# A nanobody against the ribonuclease P protein component

The starting design was a nanobody (VHH) that lay across helices, strands and loops of the ribonuclease P protein component from Thermodesulfobacteriota.

Target sequence: MNRQTLRPWERIRNSADFTRCFKAGKRKRLPGLTVVYAPNSRGYRRIGLSVGRRIGPAVKRNRVKRILREIFRRNKTIFPDGYDFVFVPREDFLEIKWEEHIRHLRDAFYSS

Starting nanobody: EVQLVESGGGLVQAGGSLRLSCVASGITSSFPLAAWYRQPPGNERDWVATIVGDRTYYADSVKGRFTVSRDNAKNTLYLQMNSLEPEDTATYYCWDIDRNIWGQGTLVTVSS

This is the structural model for those sequences.
């Protein structure tokens, strides 16, 4: 009876960790979303978000952030442990349904 | 279809400044996720800076001296390089990370 949670330590917060992902990370380009990911030294998975103003007004950007956090929180097994994942949504992110985003992410990461 | 062309390289004395440009030809969207890399003579490509959304990230060796920016109306990525040092001598490349497209490079030589 495990709860799906997103703890503060599961979030990438500092500039140095984002820098490491962008310096060394691999990328997967999915419909409406690019994911940059790199190994970490922590043994668990973390999420980082990079949602720019091109997405839209702050309300829209906050909605995108919330959706991405919820997708990660509820679908952790898709994402390999020991990696940092930086999500970079594109302007059409909200035009794609949650279930489709999850399917694309599963196809990209889970089968490994 | 999309091509990246760097320009603005050249010979400059230590302490000087240069502004590099990277123009994307072929249409569509802006640079949502892009970077500058450099390859010193006889060495591997080193990460310089990344721009993602409205945020920028820099290698420690260039922080405070280099500034990445972009003009989405012109599909152009810029690298302003100040206080140049001989160790900044390299061929500079722009990279559209989202599309995985590299430019041809522009040579920067910093003399002492």
């Amino acid at each position: 009876m495990n709860r799906q949670t997103l703890r503060p330590w599961e979030r990438i917060r500092n500039s140095a960790d984002f820098t490491r992902c962008f310096k060394a990370g691999k990328r997967k380009r999915l419909p409406g979303l690019t994911v940059v990911y790199a190994p970490n030294s922590r043994g668990y998975r973390r999420i980082g978000l990079s949602v720019g103003r091109r997405i839209g007004p702050a309300v829209k950007r906050n909605r995108v952030k919330r959706i991405l956090r919820e997708i990660f929180r509820r679908n952790k097994t898709i994402f390999p442990d020991g990696y940092d994942f930086v999500f970079v949504p594109r302007e059409d992110f909200l035009e794609i349904k949650w279930e489709e985003h999850i399917r694309h992410l599963r196809d990209a990461f889970y089968s490994s | 279809e999309v091509q990246l062309v760097e320009s603005g390289g050249g010979l400059v004395q230590a302490g000087g400044s240069l502004r590099l440009s990277c123009v994307a030809s072929g249409i569509t969207s802006s640079f949502p996720l892009a970077a500058w890399y450099r390859q010193p003579p006889g060495n591997e490509r080193d990460w310089v800076a990344t721009i993602v959304g409205d945020r920028t990230y820099y290698a420690d060796s260039v922080k405070g001296r280099f500034t990445v920016s972009r003009d989405n109306a012109k599909n152009t990525l810029y690298l302003q390089m100040n206080s140049l040092e001989p160790e900044d001598t390299a061929t500079y490349y722009c990279w559209d990370i989202d599309r995985n497209i590299w430019g041809q490079g522009t040579l920067v030589t910093v003399s002492s």

Numbering runs sequentially along each chain, without an antibody scheme. All structures here were modelled, so every effect on binding is a prediction rather than a measurement.

The nanobody's Leu33, Thr50, Val52 and Tyr57 gathered around the target's helical Phe22, with framework Trp47 against target Thr19 and Lys23. CDR3 met the target's strands at Arg27, Arg29 and Thr34 and reached its loop residue Arg90. The nanobody's Asp54 and Ser30 engaged target Arg53 and Arg54, respectively.

Each mutant was compared with the template, meaning the best design up to that point.

## L33K + T50V

Leu33 in CDR1 and Thr50 in CDR2 both rested against the target's Phe22. Binding-wise, the mutant was predicted to be impaired, and the template stayed. No reliable pose emerged. A charged lysine may suit an aromatic surface poorly, but the two replacements cannot be judged separately.

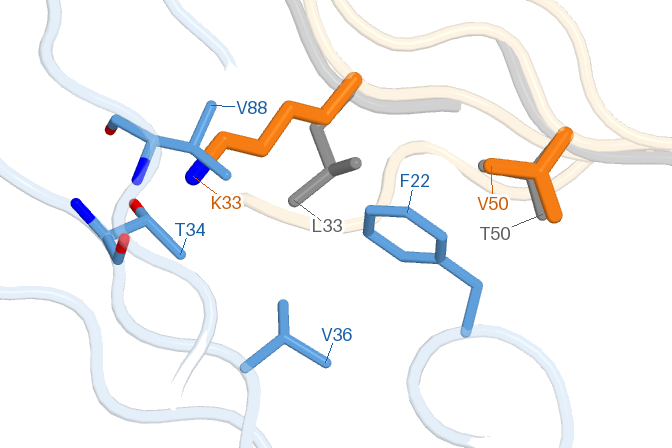
L33K + T50V laid onto the earlier pose near target Phe22 and Val88, with old side chains gray, new ones orange and target residues blue. Only one of the repeated predictions is pictured each time, with dashes for its possible hydrogen bonds; the text follows the consensus of the predictions, so the two can differ.

## I97E

Ile97 in CDR3 lay against the target's Arg27 and hydrogen-bonded to it through the backbone. For the I97E mutant, the predicted strength of binding grew greatly, and it became the template. Glu97 formed a salt bridge with Arg27 and a backbone hydrogen bond to target Arg29, while neighboring Asp98 gave up its bonds to both. Pairing Arg27 with an opposite charge probably outweighed that loss.

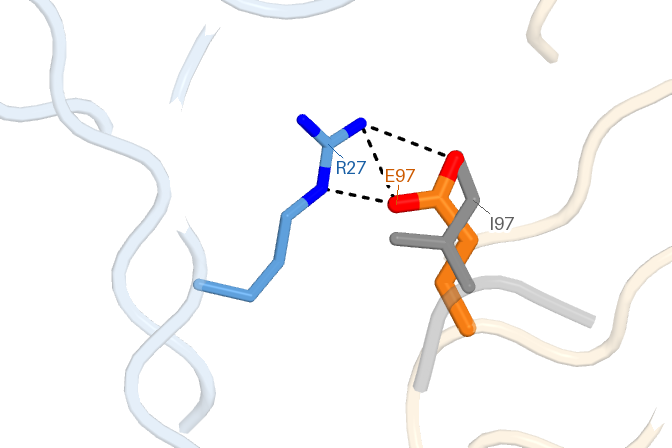
I97E beside target Arg27.

## D98F

Asp98 in CDR3 hydrogen-bonded to the target's Thr34 and formed a salt bridge with its Arg90. Against the target, the mutant was predicted to perform far worse than the template, and was dropped. The model could not place it with confidence, so no contacts were available to explain the result.

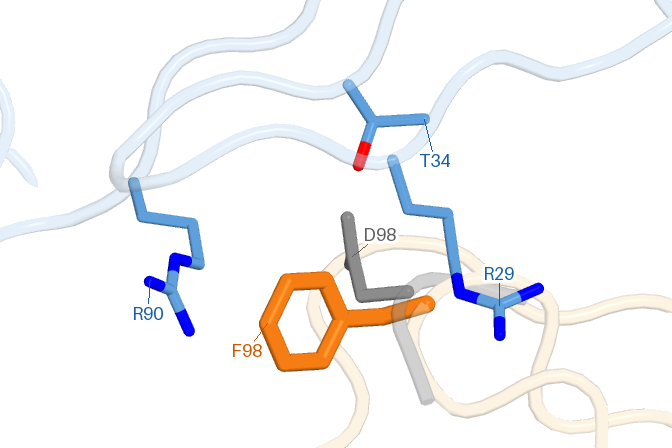
D98F near target Arg29, Thr34 and Arg90.

## S30G

Ser30 in CDR1 touched and hydrogen-bonded to the target's Arg54. With S30G, predicted affinity was maintained, and serine stayed. Glycine hardly reached Arg54, but the backbone of the nanobody's Ser29 bonded to it instead, perhaps compensating.

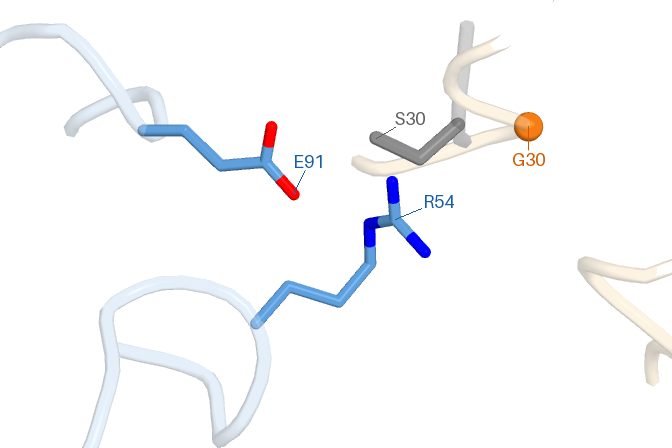
S30G near target Arg54 and Glu91.

## Y57A

Tyr57 in CDR2 covered the target's helical Phe18, Thr19 and Phe22. Computed affinity following Y57A turned out far lower, so tyrosine was kept. Alanine no longer reached Phe18, and the nanobody's Leu33 lost Phe22. New hydrogen bonds from CDR2 to target Ser50 apparently could not replace a broad ring over this aromatic patch.

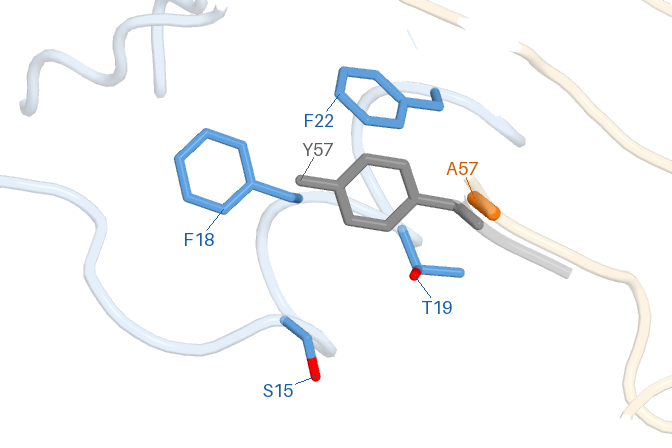
Y57A facing target Phe18, Thr19 and Phe22.

## D54E + N100D

Asp54 in CDR2 touched the target's Gly52 and Arg53, bonding to the latter's backbone, while Asn100 in CDR3 leaned on target Arg29. In binding terms, the mutant was predicted to be improved, and both replacements entered the template. Glu54 kept the hydrogen bond, and Asp100 added a salt bridge with Arg29. That charge pair is a plausible cause, although neither replacement was made alone.

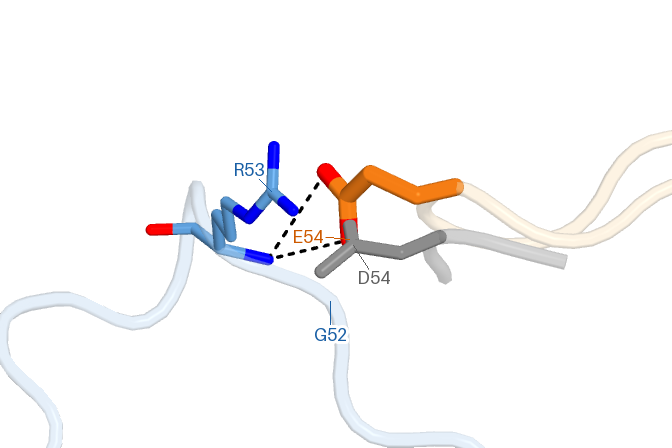
D54E beside target Gly52 and Arg53.

## Y58K + D98Y

Tyr58 in CDR2 only grazed the target's Thr19, while Asp98 engaged target Thr34 and Arg90. For this mutant, the modelled strength of binding shrank, and neither replacement was kept. Lys58 remained peripheral. Tyr98 touched both of aspartate's partners, but offered Arg90 a hydrogen bond in place of the salt bridge. Either that exchange or a lysine added near a basic target could have contributed.

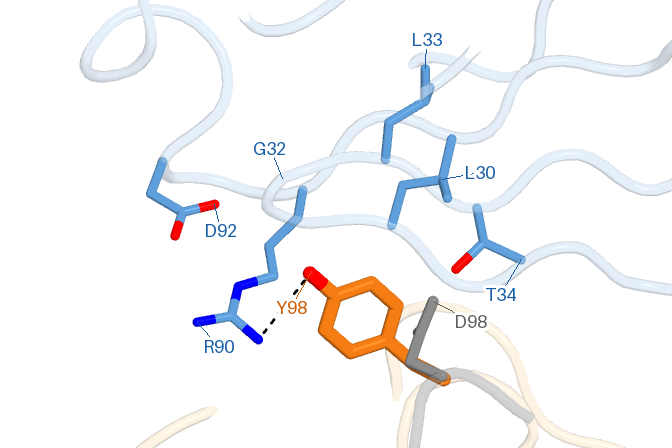
D98Y near target Thr34 and Arg90.

## T50W

Thr50 sat against the target's Phe22. The mutant was predicted to perform far worse than the template, which was retained. No dependable pose was found. Tryptophan may be too bulky here, though no contacts confirm it.

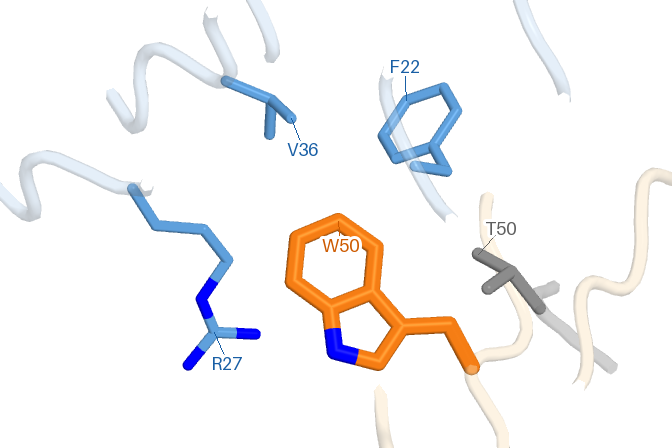
T50W near target Phe22, Arg27 and Val36.

## G53N

Gly53 in CDR2 made only glancing contact with the target's Gly52. With G53N, predicted affinity improved, and the mutant became the template. Asn53 lay against Gly52 and hydrogen-bonded to both the backbone and side chain of target Ser50, which the nanobody's Val52 ceased to touch. An amide can donate and accept hydrogen bonds, which probably suited this polar strand end.

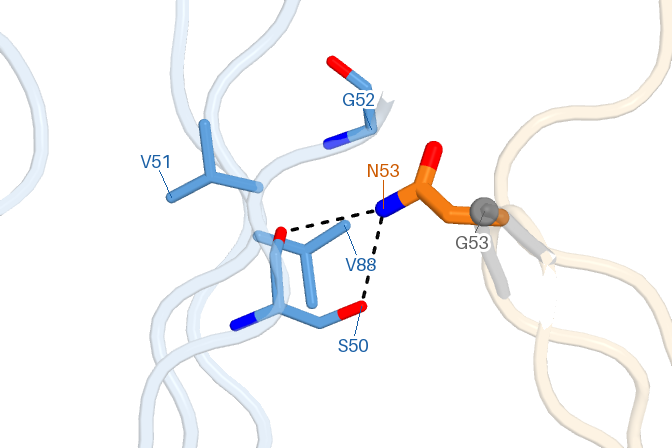
G53N beside target Ser50, Val51 and Gly52.

## D100Y

Asp100 lay against the target's Arg29 in a salt bridge. Predicted affinity following D100Y came out far lower, so aspartate stayed. Tyrosine still touched Arg29 but could not pair with its charge, and the nanobody's Trp95 lost target Arg27. Charge therefore seemed to matter more here than bulk.

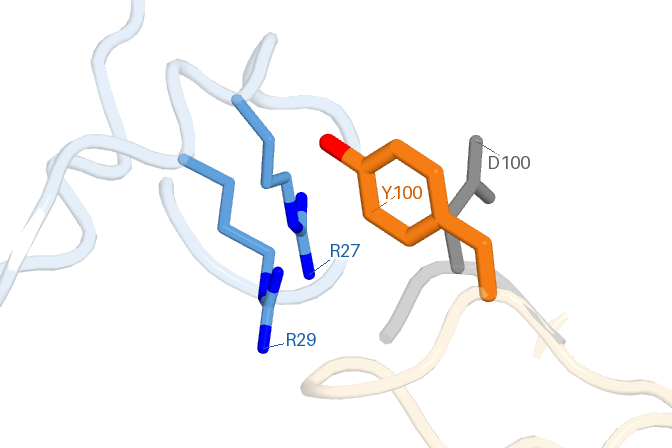
D100Y near target Arg27 and Arg29.

## D98F on the updated template

Asp98 still bonded to the target's Thr34 and Arg90, but the template now also carried Asn53, Glu54 and Asp100. Binding-wise, the mutant was predicted to be about unchanged, and aspartate was retained. Phe98 spread over target Thr34, Val88 and Arg90, with a backbone hydrogen bond to Arg90. The added packing may have offset the lost salt bridge. Since the same replacement had fared badly earlier, tolerance for it apparently depended on the surrounding residues.

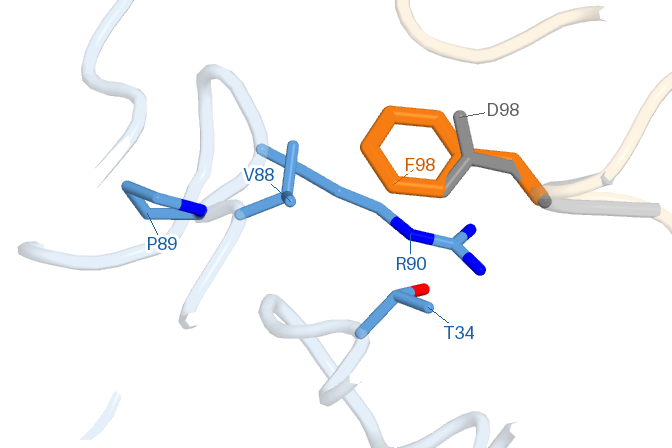
D98F among target Thr34, Val88 and Arg90.

## E97P

Glu97 formed a salt bridge with the target's Arg27 and a backbone hydrogen bond to its Arg29. For the E97P mutant, the expected strength of binding fell sharply, and glutamate stayed. Proline touched Arg27 and bonded to it through the backbone, but the salt bridge vanished, as did that between Asp100 and target Arg29. Losing the charge and stiffening the loop probably both counted.

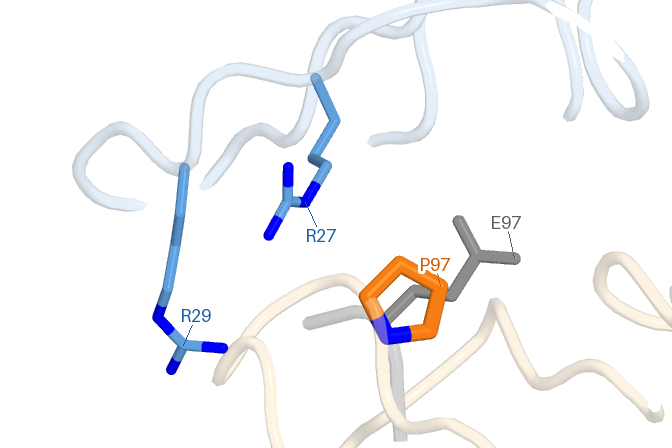
E97P near target Arg27 and Arg29.

## S30Q

Ser30 hydrogen-bonded to the target's Arg54. The mutant was predicted to perform on par with the template and was not adopted. Glutamine kept the bond and added some packing against Arg54. Together with the glycine result, this suggested a tolerant position.

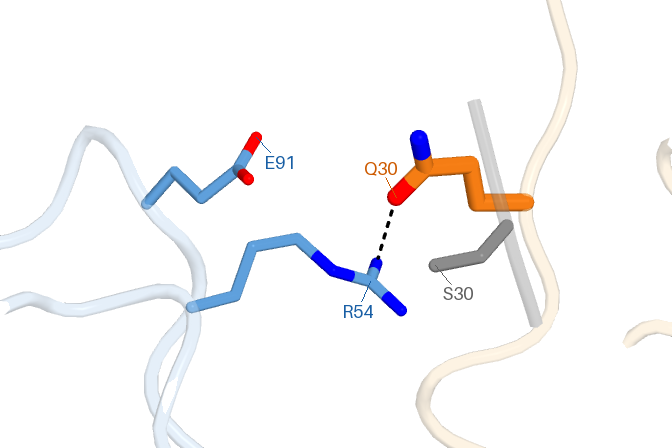
S30Q near target Arg54 and Glu91.

## Y57S

Tyr57 still spanned the target's Phe18, Thr19 and Phe22. With Y57S, computed affinity worsened greatly, and the template stood. Serine hydrogen-bonded to Thr19 but reached neither phenylalanine, and the nanobody's Leu33 again lost Phe22. Its Arg55 moved against both rings, yet, as with alanine, the rearrangement seemed a poor substitute for tyrosine.

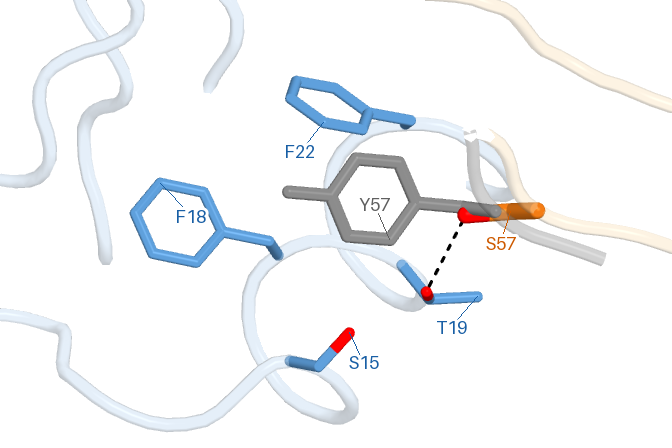
Y57S facing target Phe18, Thr19 and Phe22.

## E97T

Glu97 paired with the target's Arg27 and bonded through its backbone to target Arg29. Modelled affinity following E97T turned out lower, so glutamate was kept. Threonine merely touched Arg27. Asp98 took over the salt bridge to Arg29 from Asp100, and the nanobody's Arg99 came close to that same positive charge. As with proline, removing the acid appeared to unsettle charge pairing along CDR3.

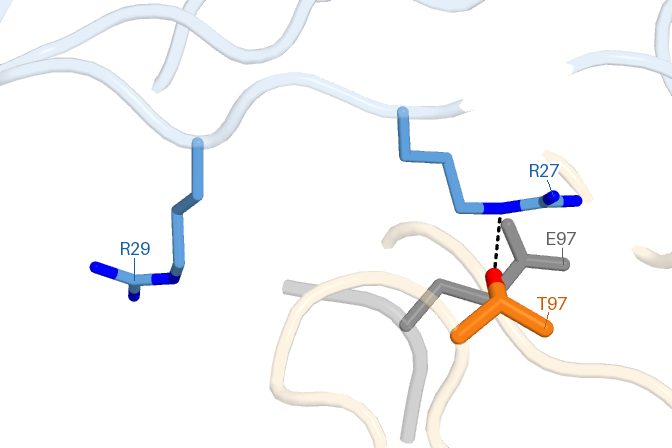
E97T near target Arg27 and Arg29.

## V52F + N53I

Val52 in CDR2 touched the target's Phe22 and Val88, while Asn53 bonded to target Ser50. Binding of this mutant was predicted to be severely impaired, and it was discarded. Phe52 additionally reached target Ser50 and Val86, but Ile53 could not keep asparagine's hydrogen bonds, and Glu54 lost its bond to the backbone of target Arg53. Lost polar contacts, crowding or both could be responsible.

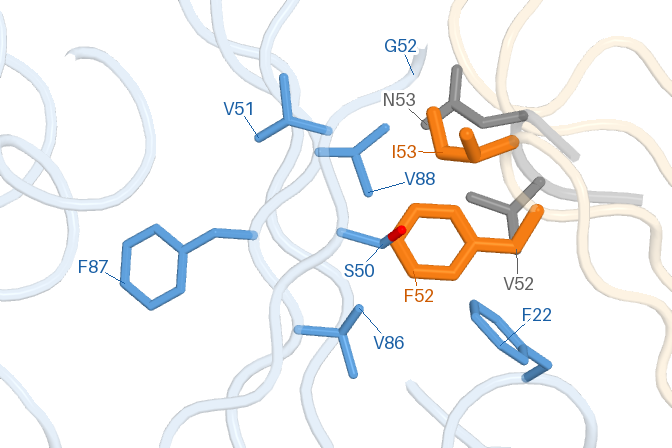
V52F + N53I near target Phe22, Ser50, Gly52, Val86 and Val88.

## Y58A + D100S

Tyr58 brushed the target's Thr19, and Asp100 paired with its Arg29. For this mutant, the predicted strength of binding declined, leaving the template in place. Ala58 remained marginal. Ser100 hydrogen-bonded to Arg29, which gained a salt bridge from Glu97, while the nanobody's Trp95 lost target Arg27. Losing the acid at position 100 is a likely cause, consistent with D100Y, but Y58A may have contributed.

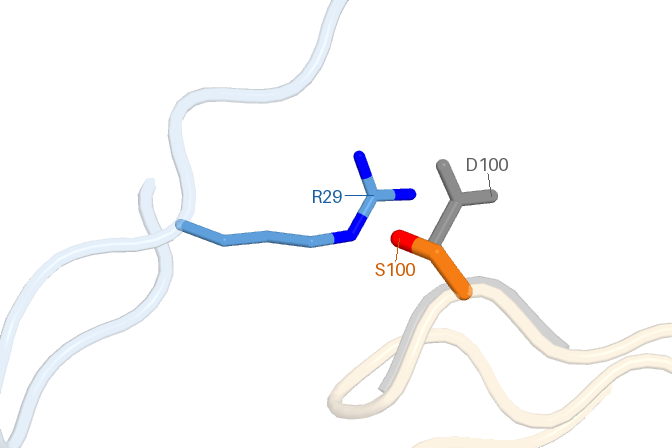
D100S beside target Arg29.

## The final design

The best design overall carried G53N + D54E + I97E + N100D. It was predicted to bind far better than the start, with a confidently modelled interface.

Final nanobody: EVQLVESGGGLVQAGGSLRLSCVASGITSSFPLAAWYRQPPGNERDWVATIVNERTYYADSVKGRFTVSRDNAKNTLYLQMNSLEPEDTATYYCWDEDRDIWGQGTLVTVSS

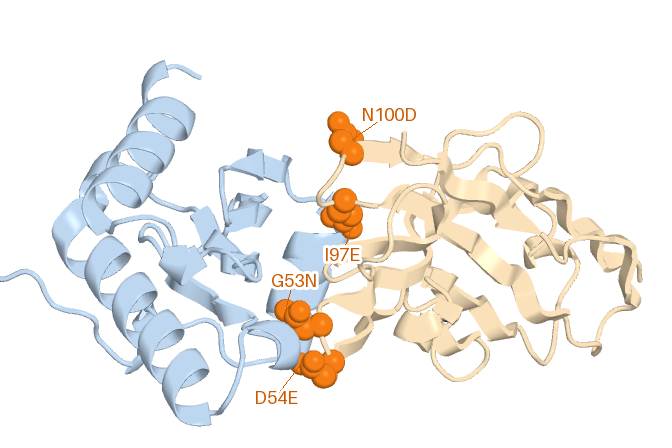
The final complex, with the target pale blue, the nanobody pale orange and side chains that differ from the start shown as orange spheres.

## What this target wants from a binder

The predictions favored acidic CDR3 side chains facing the target's arginines: Glu97 for Arg27 and Asp100 for Arg29. Asp98, paired with target Arg90, was the safer choice at its position, since phenylalanine matched it in only one background.

Over the target's Phe18 and Phe22, they favored a large aromatic residue, Tyr57, with Leu33, Trp47, Thr50 and Val52 completing the cover of Phe22. Beside target Ser50, they favored a hydrogen-bonding side chain, Asn53, with Glu54 nearby against target Arg53. Nanobody position 30 accepted serine, glycine or glutamine.

The clearest changes to avoid, by these predictions, were neutral residues at nanobody positions 97 and 100, small ones at 57, and tryptophan at 50. Lys33, Phe52 and Ile53 also warrant caution, although each was tried only alongside another replacement.